Nanobody variants against the Mu-like prophage FluMu DNA-binding protein Ner

The target is the Mu-like prophage FluMu DNA-binding protein Ner: MSVLEKPKKTAEQDWHRADILAELKKNGWSLRSLAKEGQVSYNTLKTVLDKSYPKMERLVANAIGVPPEVIWAGRFAERNKRPTLQHKY

The starting nanobody, numbered sequentially rather than by an antibody scheme, is: DVQLVESGGGLVQAGGSLRLSCAASGFTVSSYNMYWGRQAPGKGREWVSGISSTHGRRYYADSVKGRFTISRDNAKNTLYLQMNNLKPEDTALYYCARYILFDLRNTYWGQGTQVTVSS

The predicted pose of the binder on its target:
Amino acid sequence: MSVLEKPKKTAEQDWHRADILAELKKNGWSLRSLAKEGQVSYNTLKTVLDKSYPKMERLVANAIGVPPEVIWAGRFAERNKRPTLQHKY
Amino acid sequence: DVQLVESGGGLVQAGGSLRLSCAASGFTVSSYNMYWGRQAPGKGREWVSGISSTHGRRYYADSVKGRFTISRDNAKNTLYLQMNNLKPEDTALYYCARYILFDLRNTYWGQGTQVTVSS
């Protein structure tokens, strides 16, 4: 299985939430430990798995070590239709 | 002072290889997530490859998988990008950068090193 070592975007698609959680774990994080480090509640951080949430996306992506657009290509494709909006966060 | 200095760029024929270096000072490269980005003329910045801090997991953009390899040498405090089978579309200014956990707005990057791939 090479999905996580070679993240491959077949279209403008977000990673599945299970893959996000697995890659976090491979980098030493649970959502609870990452929420604590980022000084946010677990429930706040957890919403990123279901909803577009740029601040939480950056926290997760930084913990993994990729830009958030690698994880959430679909979310970023929607944002980048208006490039000036991509810098508000 | 944090400083990143890229080197190793140049003119190379398609199919050739180059190794880029990013010498860091003011911080320890293994303590941060690090990446290479590039900017072609008239294009926006493109993330190319990253390496995570503690666990050293390596990530690649689809356009470079199988051709580029990111690595670091902690004794020299230096990040590398080995670029093989270069293509004209790889022509760009290449820069290295450091992530800051929770605040990507303060990402540090160097001045870049030019890679030009002739066909």
């Amino acid at each position: 299985m090479s999905v996580l070592e070679k993240p491959k975007k077949t279209a403008e698609q977000d990673w599945h939430r299970a893959d996000i959680l697995a890659e976090l774990k491979k980098n030493g994080w649970s959502l609870r430990s990452l929420a604590k480090e980022g000084q946010v509640s677990y429930n706040t951080l957890k919403t990123v798995l279901d909803k577009s949430y740029p601040k939480m996306e950056r926290l997760v992506a930084n913990a993994i070590g990729v830009p958030p657009e690698v994880i959430w290509a679909g979310r970023f494709a929607e944002r980048n239709k208006r490039p000036t909006l991509q810098h508000k966060y | 002072d944090v400083q990143l200095v890229e080197s190793g760029g140049g003119l190379v024929q398609a199919g050739g290889s180059l190794r880029l270096s990013c010498a860091a000072s003011g911080f320890t490269v293994s303590s941060y997530n690090m990446y290479w980005g590039r900017q072609a003329p008239g294009k926006g910045r493109e993330w190319v490859s990253g390496i995570s801090s503690t666990h050293g997991r390596r990530y690649y953009a689809d356009s470079v998988k199988g051709r580029f390899t990111i690595s670091r040498d902690n004794a020299k405090n230096t990040l590398y990008l080995q670029m093989n089978n270069l293509k004209p579309e790889d022509t760009a200014l290449y820069y290295c950068a450091r992530y800051i956990l929770f605040d990507l707005r303060n990402t540090y990057w160097g001045q870049g090193t030019q890679v030009t791939v002739s066909s």

Nothing here has been measured, and all structures and effects on binding are a model's predictions.

The first variant, Y99R/L101I/R105E, raises computed binding greatly and becomes the parent sequence. In the binder's CDR3, Arg99 trades the tyrosine's contact with Ner's Gly65 and Val66 for a hydrogen bond to Asn62. Ile101 exchanges target Leu59 for Trp29 and bonds to Asn62 through its backbone. Glu105 forms a salt bridge with target Arg58, whereas Arg105 only grazed Tyr89. The pose also shifts, bringing binder Tyr35 against Gly65 and Val66, and no single mutation can be credited.

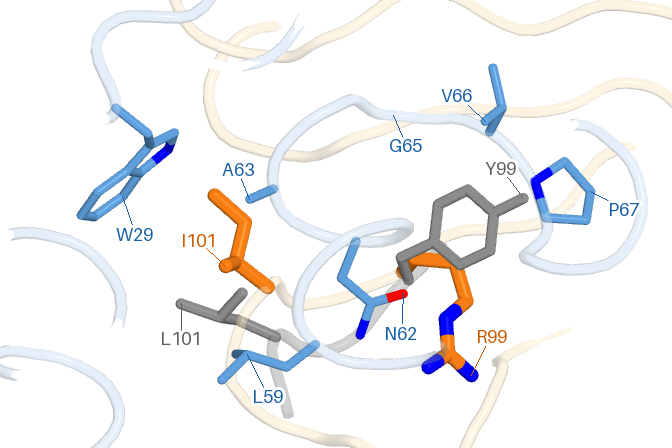
L101I and Y99R, with old side chains in gray, new ones in orange and target residues, including Trp29, Asn62 and Val66, in blue. Only one of the repeated predictions is pictured each time, with dashes for its possible hydrogen bonds; some don't hold up in repeat predictions, and the text doesn't count them.

R57F comes out far behind in the prediction. Arg57 in CDR2 pairs with Ner's Glu23 while lying against the like-charged Lys26. Phenylalanine rests on Lys26 and Asn27 without that salt bridge, and binder His55 loses its packing on Asn27. The lost charge need not be the cause, since a rigid, nonpolar ring may simply fit this polar patch badly.

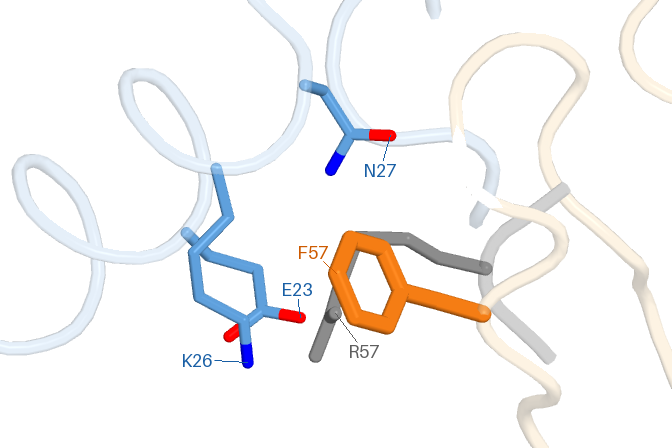
R57F beside target Glu23, Lys26 and Asn27.

With S52W, predicted affinity decreases sharply. The binder's small Ser52 hydrogen-bonds to target Asn27, and with tryptophan there the model cannot place the nanobody reliably. The likely problem is a bulky ring in a space suited to a hydroxyl.

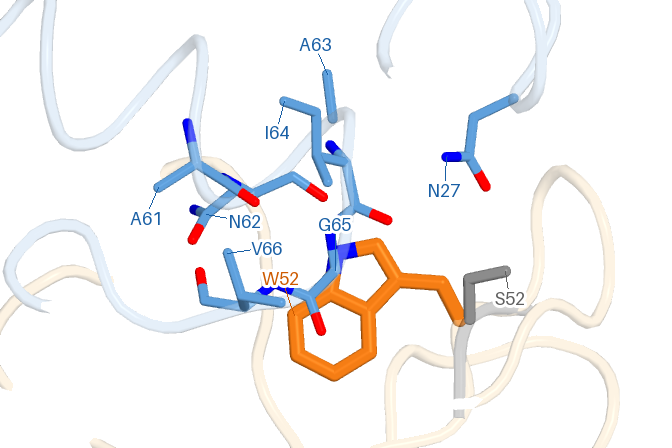
S52W laid onto the parent's pose, near target Asn27 and Ala61 through Val66.

L104E is predicted to be very harmful. Binder Leu104 lies against Ner's Lys55, Arg58 and Leu59, but glutamate keeps only Arg58. It forms a salt bridge there while binder Glu105 loses its own, so the variant appears to give up nonpolar packing merely to move an existing charge pair.

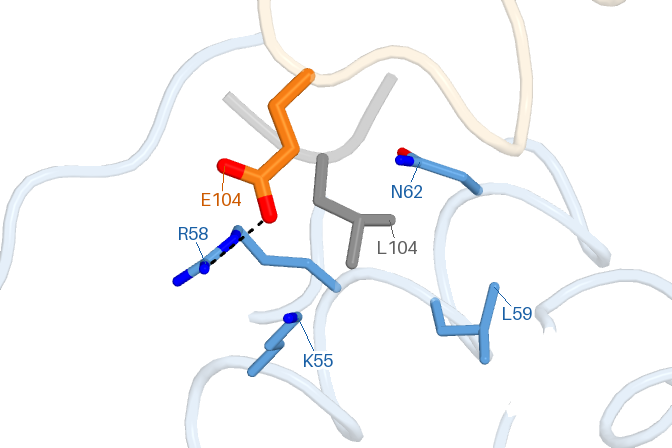
L104E with target Lys55, Arg58, Leu59 and Asn62.

Computed binding goes down steeply for N33S/R57Y/Y59H. In the parent, Asn33 bonds to the backbone of target Asn62, Arg57 pairs with Glu23, and Tyr59 hydrogen-bonds to Glu23 and Asn27. Changing them together leaves no dependable model of the complex, so the damage cannot be divided among them.

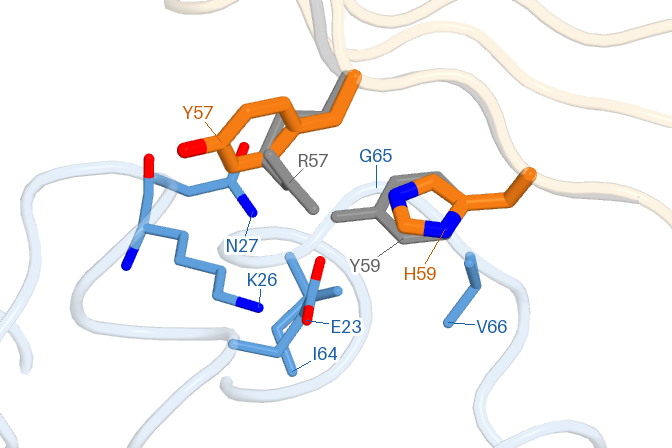
Y59H and R57Y overlaid on the parent's pose, by target Glu23, Lys26, Asn27 and Val66.

Y35I/Y59L falls far behind the parent sequence in the prediction. Binder Tyr35 covers Ner's Gly65 to Pro67 loop and bonds to the Val66 backbone, while Tyr59 adds contact with Ile64 and Val66 to its polar bonds. The variant's placement is uncertain, plausibly because shorter aliphatic side chains offer neither the reach nor the hydroxyl of tyrosine.

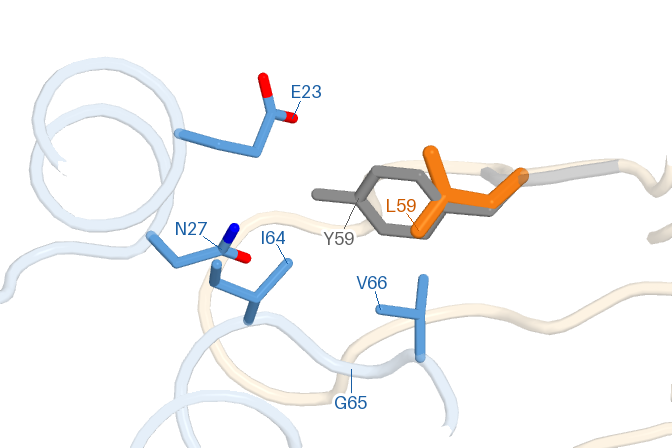
Y59L placed on the parent's pose, with target Glu23, Asn27 and Ile64 through Val66.

For S30I/T107I, predicted affinity increases, and both mutations enter the parent sequence. Neither position holds a stable contact with Ner before or after. Elsewhere, binder Arg99 settles against target Asn62 and binder Asp103 loses its backbone bond to that residue, changes that do not clearly explain the gain.

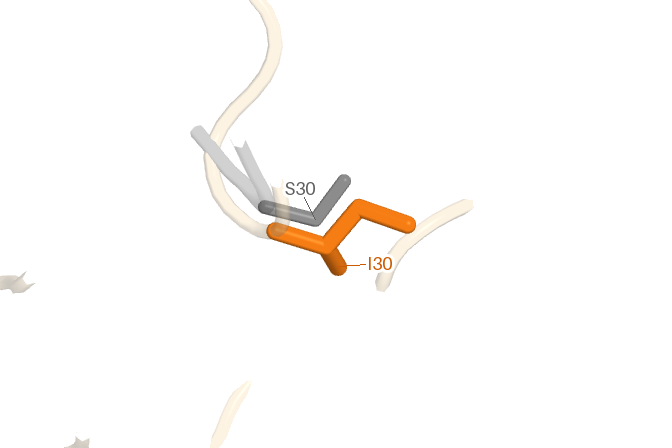
S30I, with no target residue near enough to draw.

Y35K/F102D sends computed binding far down. In the parent, Phe102 sits among Ner's Trp29, Leu34, Glu37, Gly38 and Leu59, and Tyr35 lies on the loop around Val66. The variant has no trustworthy pose. Both mutations probably put charge onto largely nonpolar surfaces, and Glu37 may also repel the aspartate.

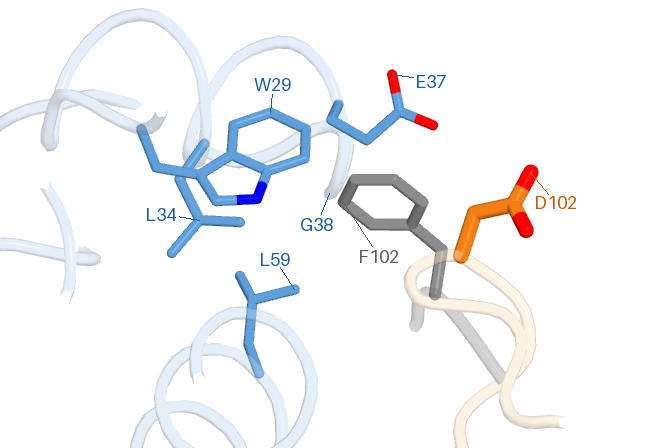
F102D among target Trp29, Leu34, Glu37, Gly38 and Leu59.

S52G/R99E is predicted to do substantial harm. Glycine removes the hydrogen bond to target Asn27, and Glu99 only brushes target Asn62, which the arginine both bonded to and leaned on. Backbone bonds from CDR3 to Asn62 rearrange, and binder Tyr35 loses its bond to Val66. Either mutation, or both, could be responsible.

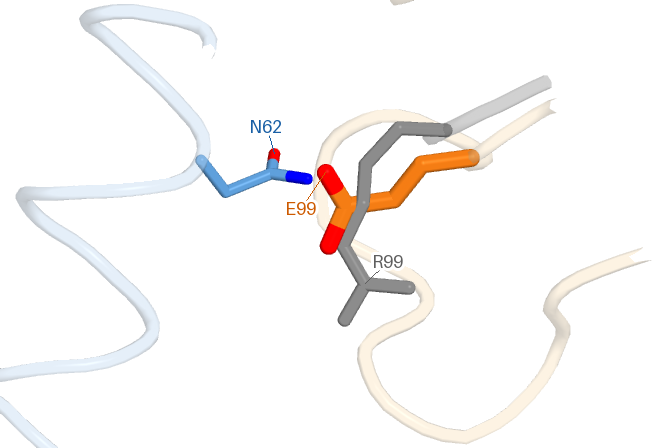
R99E next to target Asn62.

N33D/Y59R/D103K brings a large decrease in predicted affinity. Binder Asp103 has little contact with Ner, but Asn33 bonds to the target's Asn62 backbone and Tyr59 spans Glu23, Asn27 and Val66. No reliable complex emerges. One possible factor is that aspartate, unlike asparagine, cannot donate a hydrogen bond to a backbone carbonyl.

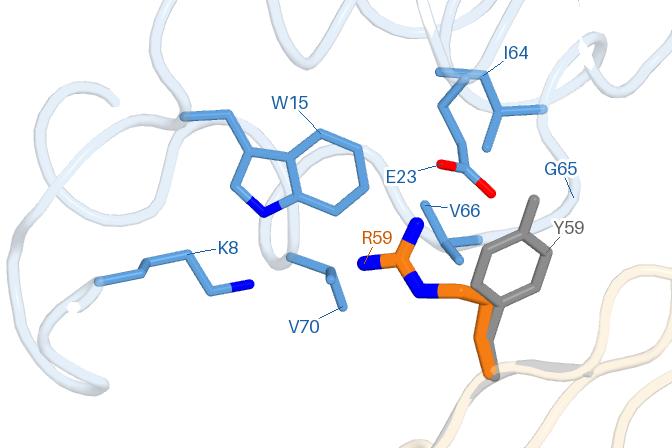
Y59R superimposed on the parent's pose, with target residues including Trp15, Glu23 and Val66.

H55R is predicted to be harmless but no real help, and it is not kept. Arginine still rests on target Asn27, though without the histidine's bond to that residue's backbone, and binder Thr54 also comes into contact with Asn27. That bond seems dispensable, or else the added packing makes up for it.

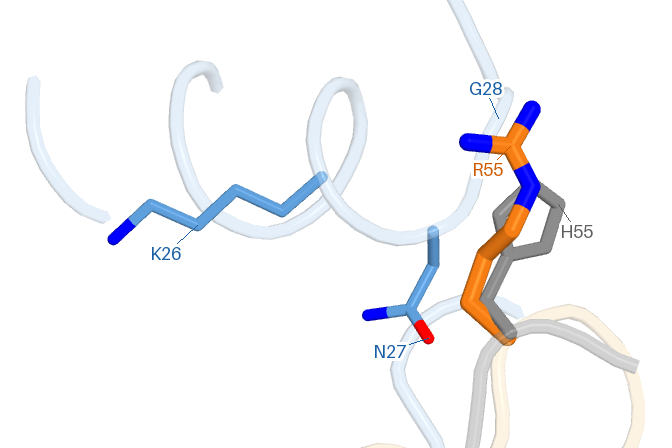
H55R alongside target Lys26, Asn27 and Gly28.

The I101M/L104I variant comes out behind in the prediction. Met101 preserves the isoleucine's contacts and adds target Trp29. Ile104 stays on Ner's Arg58 and Leu59 but loses Lys55 and the backbone bond to Arg58, and binder His55 loses its bond to Asn27. The contacts cast more suspicion on position 104, although this pair does not isolate it.

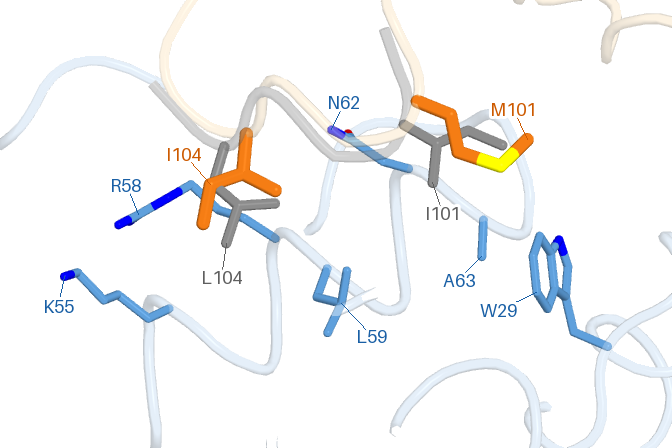
L104I and I101M, with target residues including Trp29, Lys55, Arg58 and Asn62.

Under Y59Q/I101Y/D103E, computed binding drops a long way. The mutations remove the ring that lies on target Ile64 and Val66, enlarge the residue next to Asn62 and Ala63, and lengthen an acid that scarcely meets Ner. The resulting pose is too uncertain to show which matters most.

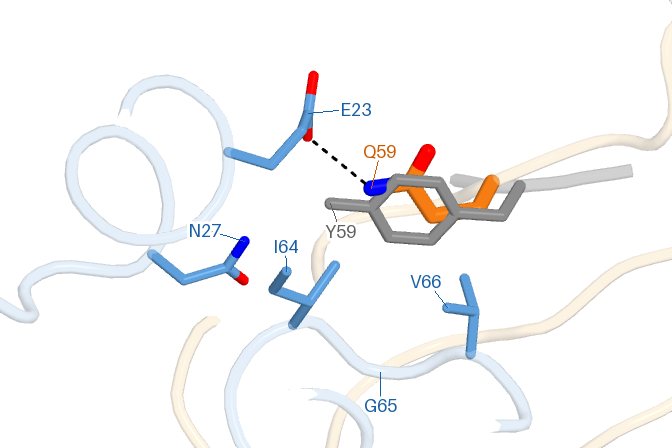
Y59Q near target Glu23, Asn27, Ile64 and Val66.

Predicted affinity decreases with Y59F. The ring still lies on Ner's Glu23, Ile64 and Val66, but the hydrogen bonds to Glu23 and Asn27 disappear, and binder Arg57 slips off Asn27. Because only a hydroxyl is removed, this is good evidence that the tyrosine's polar tip contributes beyond its packing.

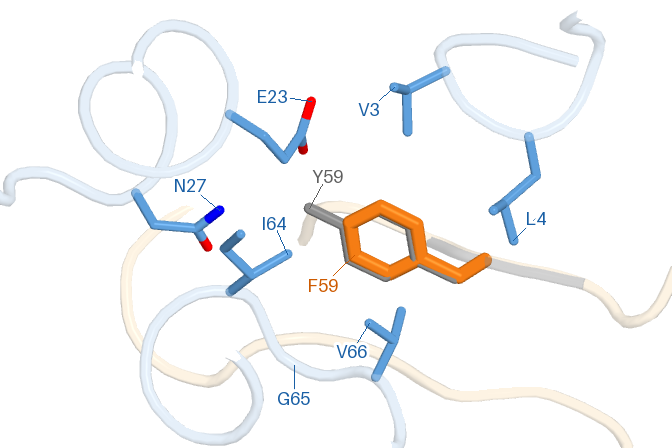
Y59F with target residues including Glu23, Asn27, Ile64 and Val66.

Y35M/D103S is strongly harmful in the prediction. Methionine keeps none of the tyrosine's hold on target Gly65, Val66 and Pro67, while serine gives up only a marginal touch on Asn62. Binder Phe102 also loses target Gly38, and Leu104 loses Leu59. Removal of Tyr35 is the likelier cause, given how much more contact it made.

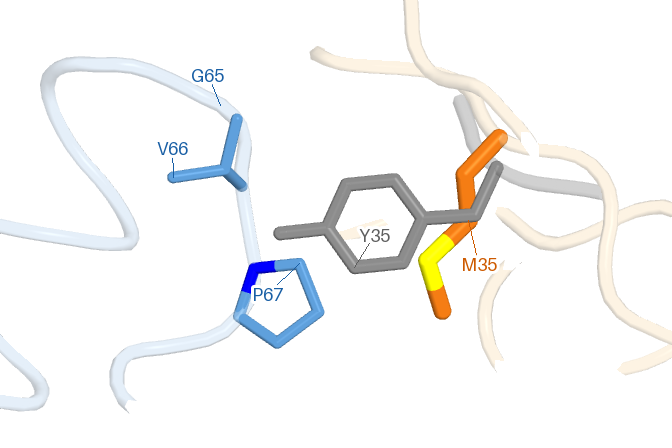
Y35M by target Gly65, Val66 and Pro67.

Computed binding goes up with I100A, which joins the parent sequence. Isoleucine and alanine alike only skim target Asn62. Binder Asp103 regains its backbone bond to Asn62, while Tyr35 loses its bond to the target's Val66 backbone. A smaller side chain may let CDR3 settle more easily, but the contacts give no clear reason.

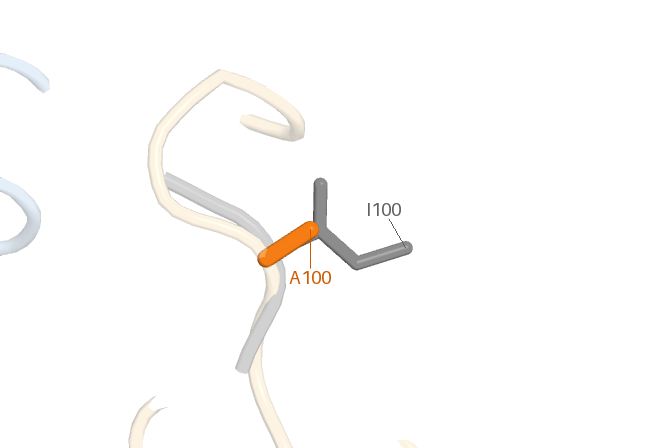
I100A, with no target residue within drawing range.

Y59R on its own lands far behind in the prediction. Arginine makes a salt bridge with Ner's Glu23 and still touches Val66, but abandons Asn27 and Ile64. Binder Arg99 also ends up near the like-charged target Arg58. A complementary charge apparently cannot replace the tyrosine's combination of ring and hydroxyl.

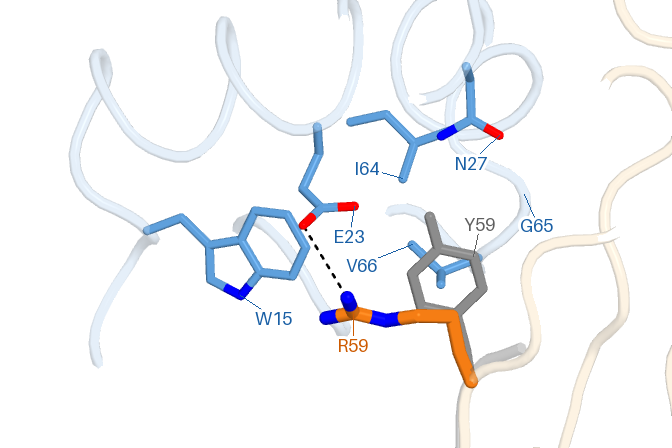
Y59R amid target Trp15, Glu23, Asn27 and Ile64 through Val66.

V29L/S53A/R57Q leaves predicted affinity about unchanged and is not carried forward. Binder positions 29 and 53 make no lasting contact with Ner in either form. Gln57 stays on target Lys26 and Asn27, shedding both the attraction to Glu23 and the repulsion from Lys26, which may roughly cancel. Binder Ile101 also loses its packing on Asn62 and Ala63. Set beside R57F, this suggests that a flexible polar side chain matters more at 57 than the salt bridge.

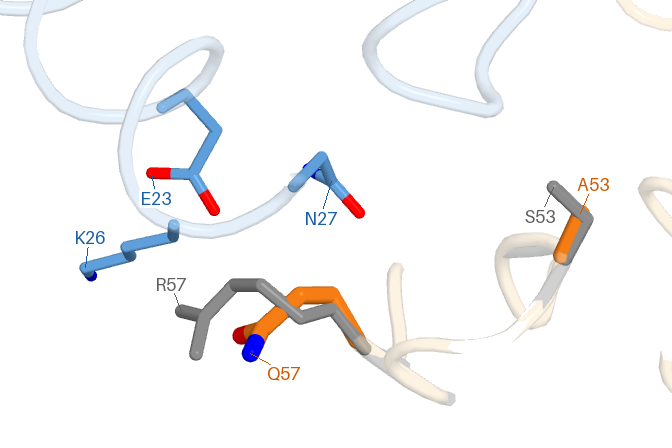
R57Q and S53A with target Glu23, Lys26 and Asn27.

With R57Q/F102K/D103Y, computed binding goes down heavily. Lys102 leaves the phenylalanine's patch on Ner and hardly reaches Glu37, Tyr103 lacks the backbone bond to target Asn62, and Gln57 retains only Lys26. Since R57Q is tolerated in the preceding variant, the CDR3 mutations are the probable cause, especially the loss of Phe102.

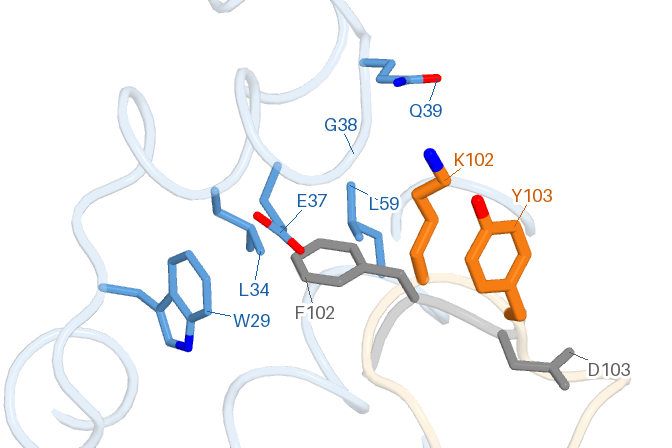
F102K and D103Y near target residues including Trp29, Leu34, Glu37 and Leu59.

The best design overall carries S30I/Y99R/I100A/L101I/R105E/T107I. It comes out far ahead of the start in the prediction, with a confidently modelled interface, and its sequence is: DVQLVESGGGLVQAGGSLRLSCAASGFTVISYNMYWGRQAPGKGREWVSGISSTHGRRYYADSVKGRFTISRDNAKNTLYLQMNNLKPEDTALYYCARRAIFDLENIYWGQGTQVTVSS

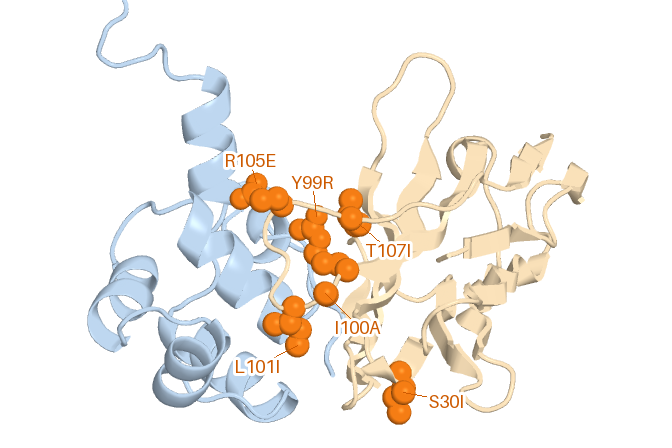
The whole final complex, with Ner in pale blue, the nanobody in pale orange and side chains that differ from the start as orange spheres.

The predictions favor a binder that covers Ner's nonpolar surfaces with aromatic and aliphatic side chains. Binder Phe102 fills the patch around target Trp29, Leu34 and Leu59, and Leu104 lies along Lys55, Arg58 and Leu59. Binder Tyr35 and the unmutated framework residue Trp47 cover the region around target Val66. The best-supported preference is tyrosine at binder position 59, with its ring on Ile64 and Val66 and its hydroxyl toward Glu23 and Asn27. Every variant that replaces it falls behind, even with phenylalanine.

Around this core, the modelled polar contacts center on Ner's Asn27, Asn62 and Arg58. They favor a small hydrogen-bonding residue at binder position 52 for Asn27, then Asn33, Arg99 and the CDR3 backbone around Asn62, and an acid at 105 for Arg58. The evidence for positions 33, 99 and 105 comes only from combined mutations, as does that for 35 and 102. Alanine is preferred to isoleucine at 100, and there is some freedom for polar side chains, with arginine tolerated at 55 and glutamine at 57.

The changes to avoid, by these predictions, are bulk at 52, an aromatic ring at 57, loss of the tyrosine at 35 or 59, and charge in place of nonpolar packing at 102 or 104. Even where a new salt bridge forms, at 59 or 104, predicted affinity falls sharply when it comes at the expense of the existing fit.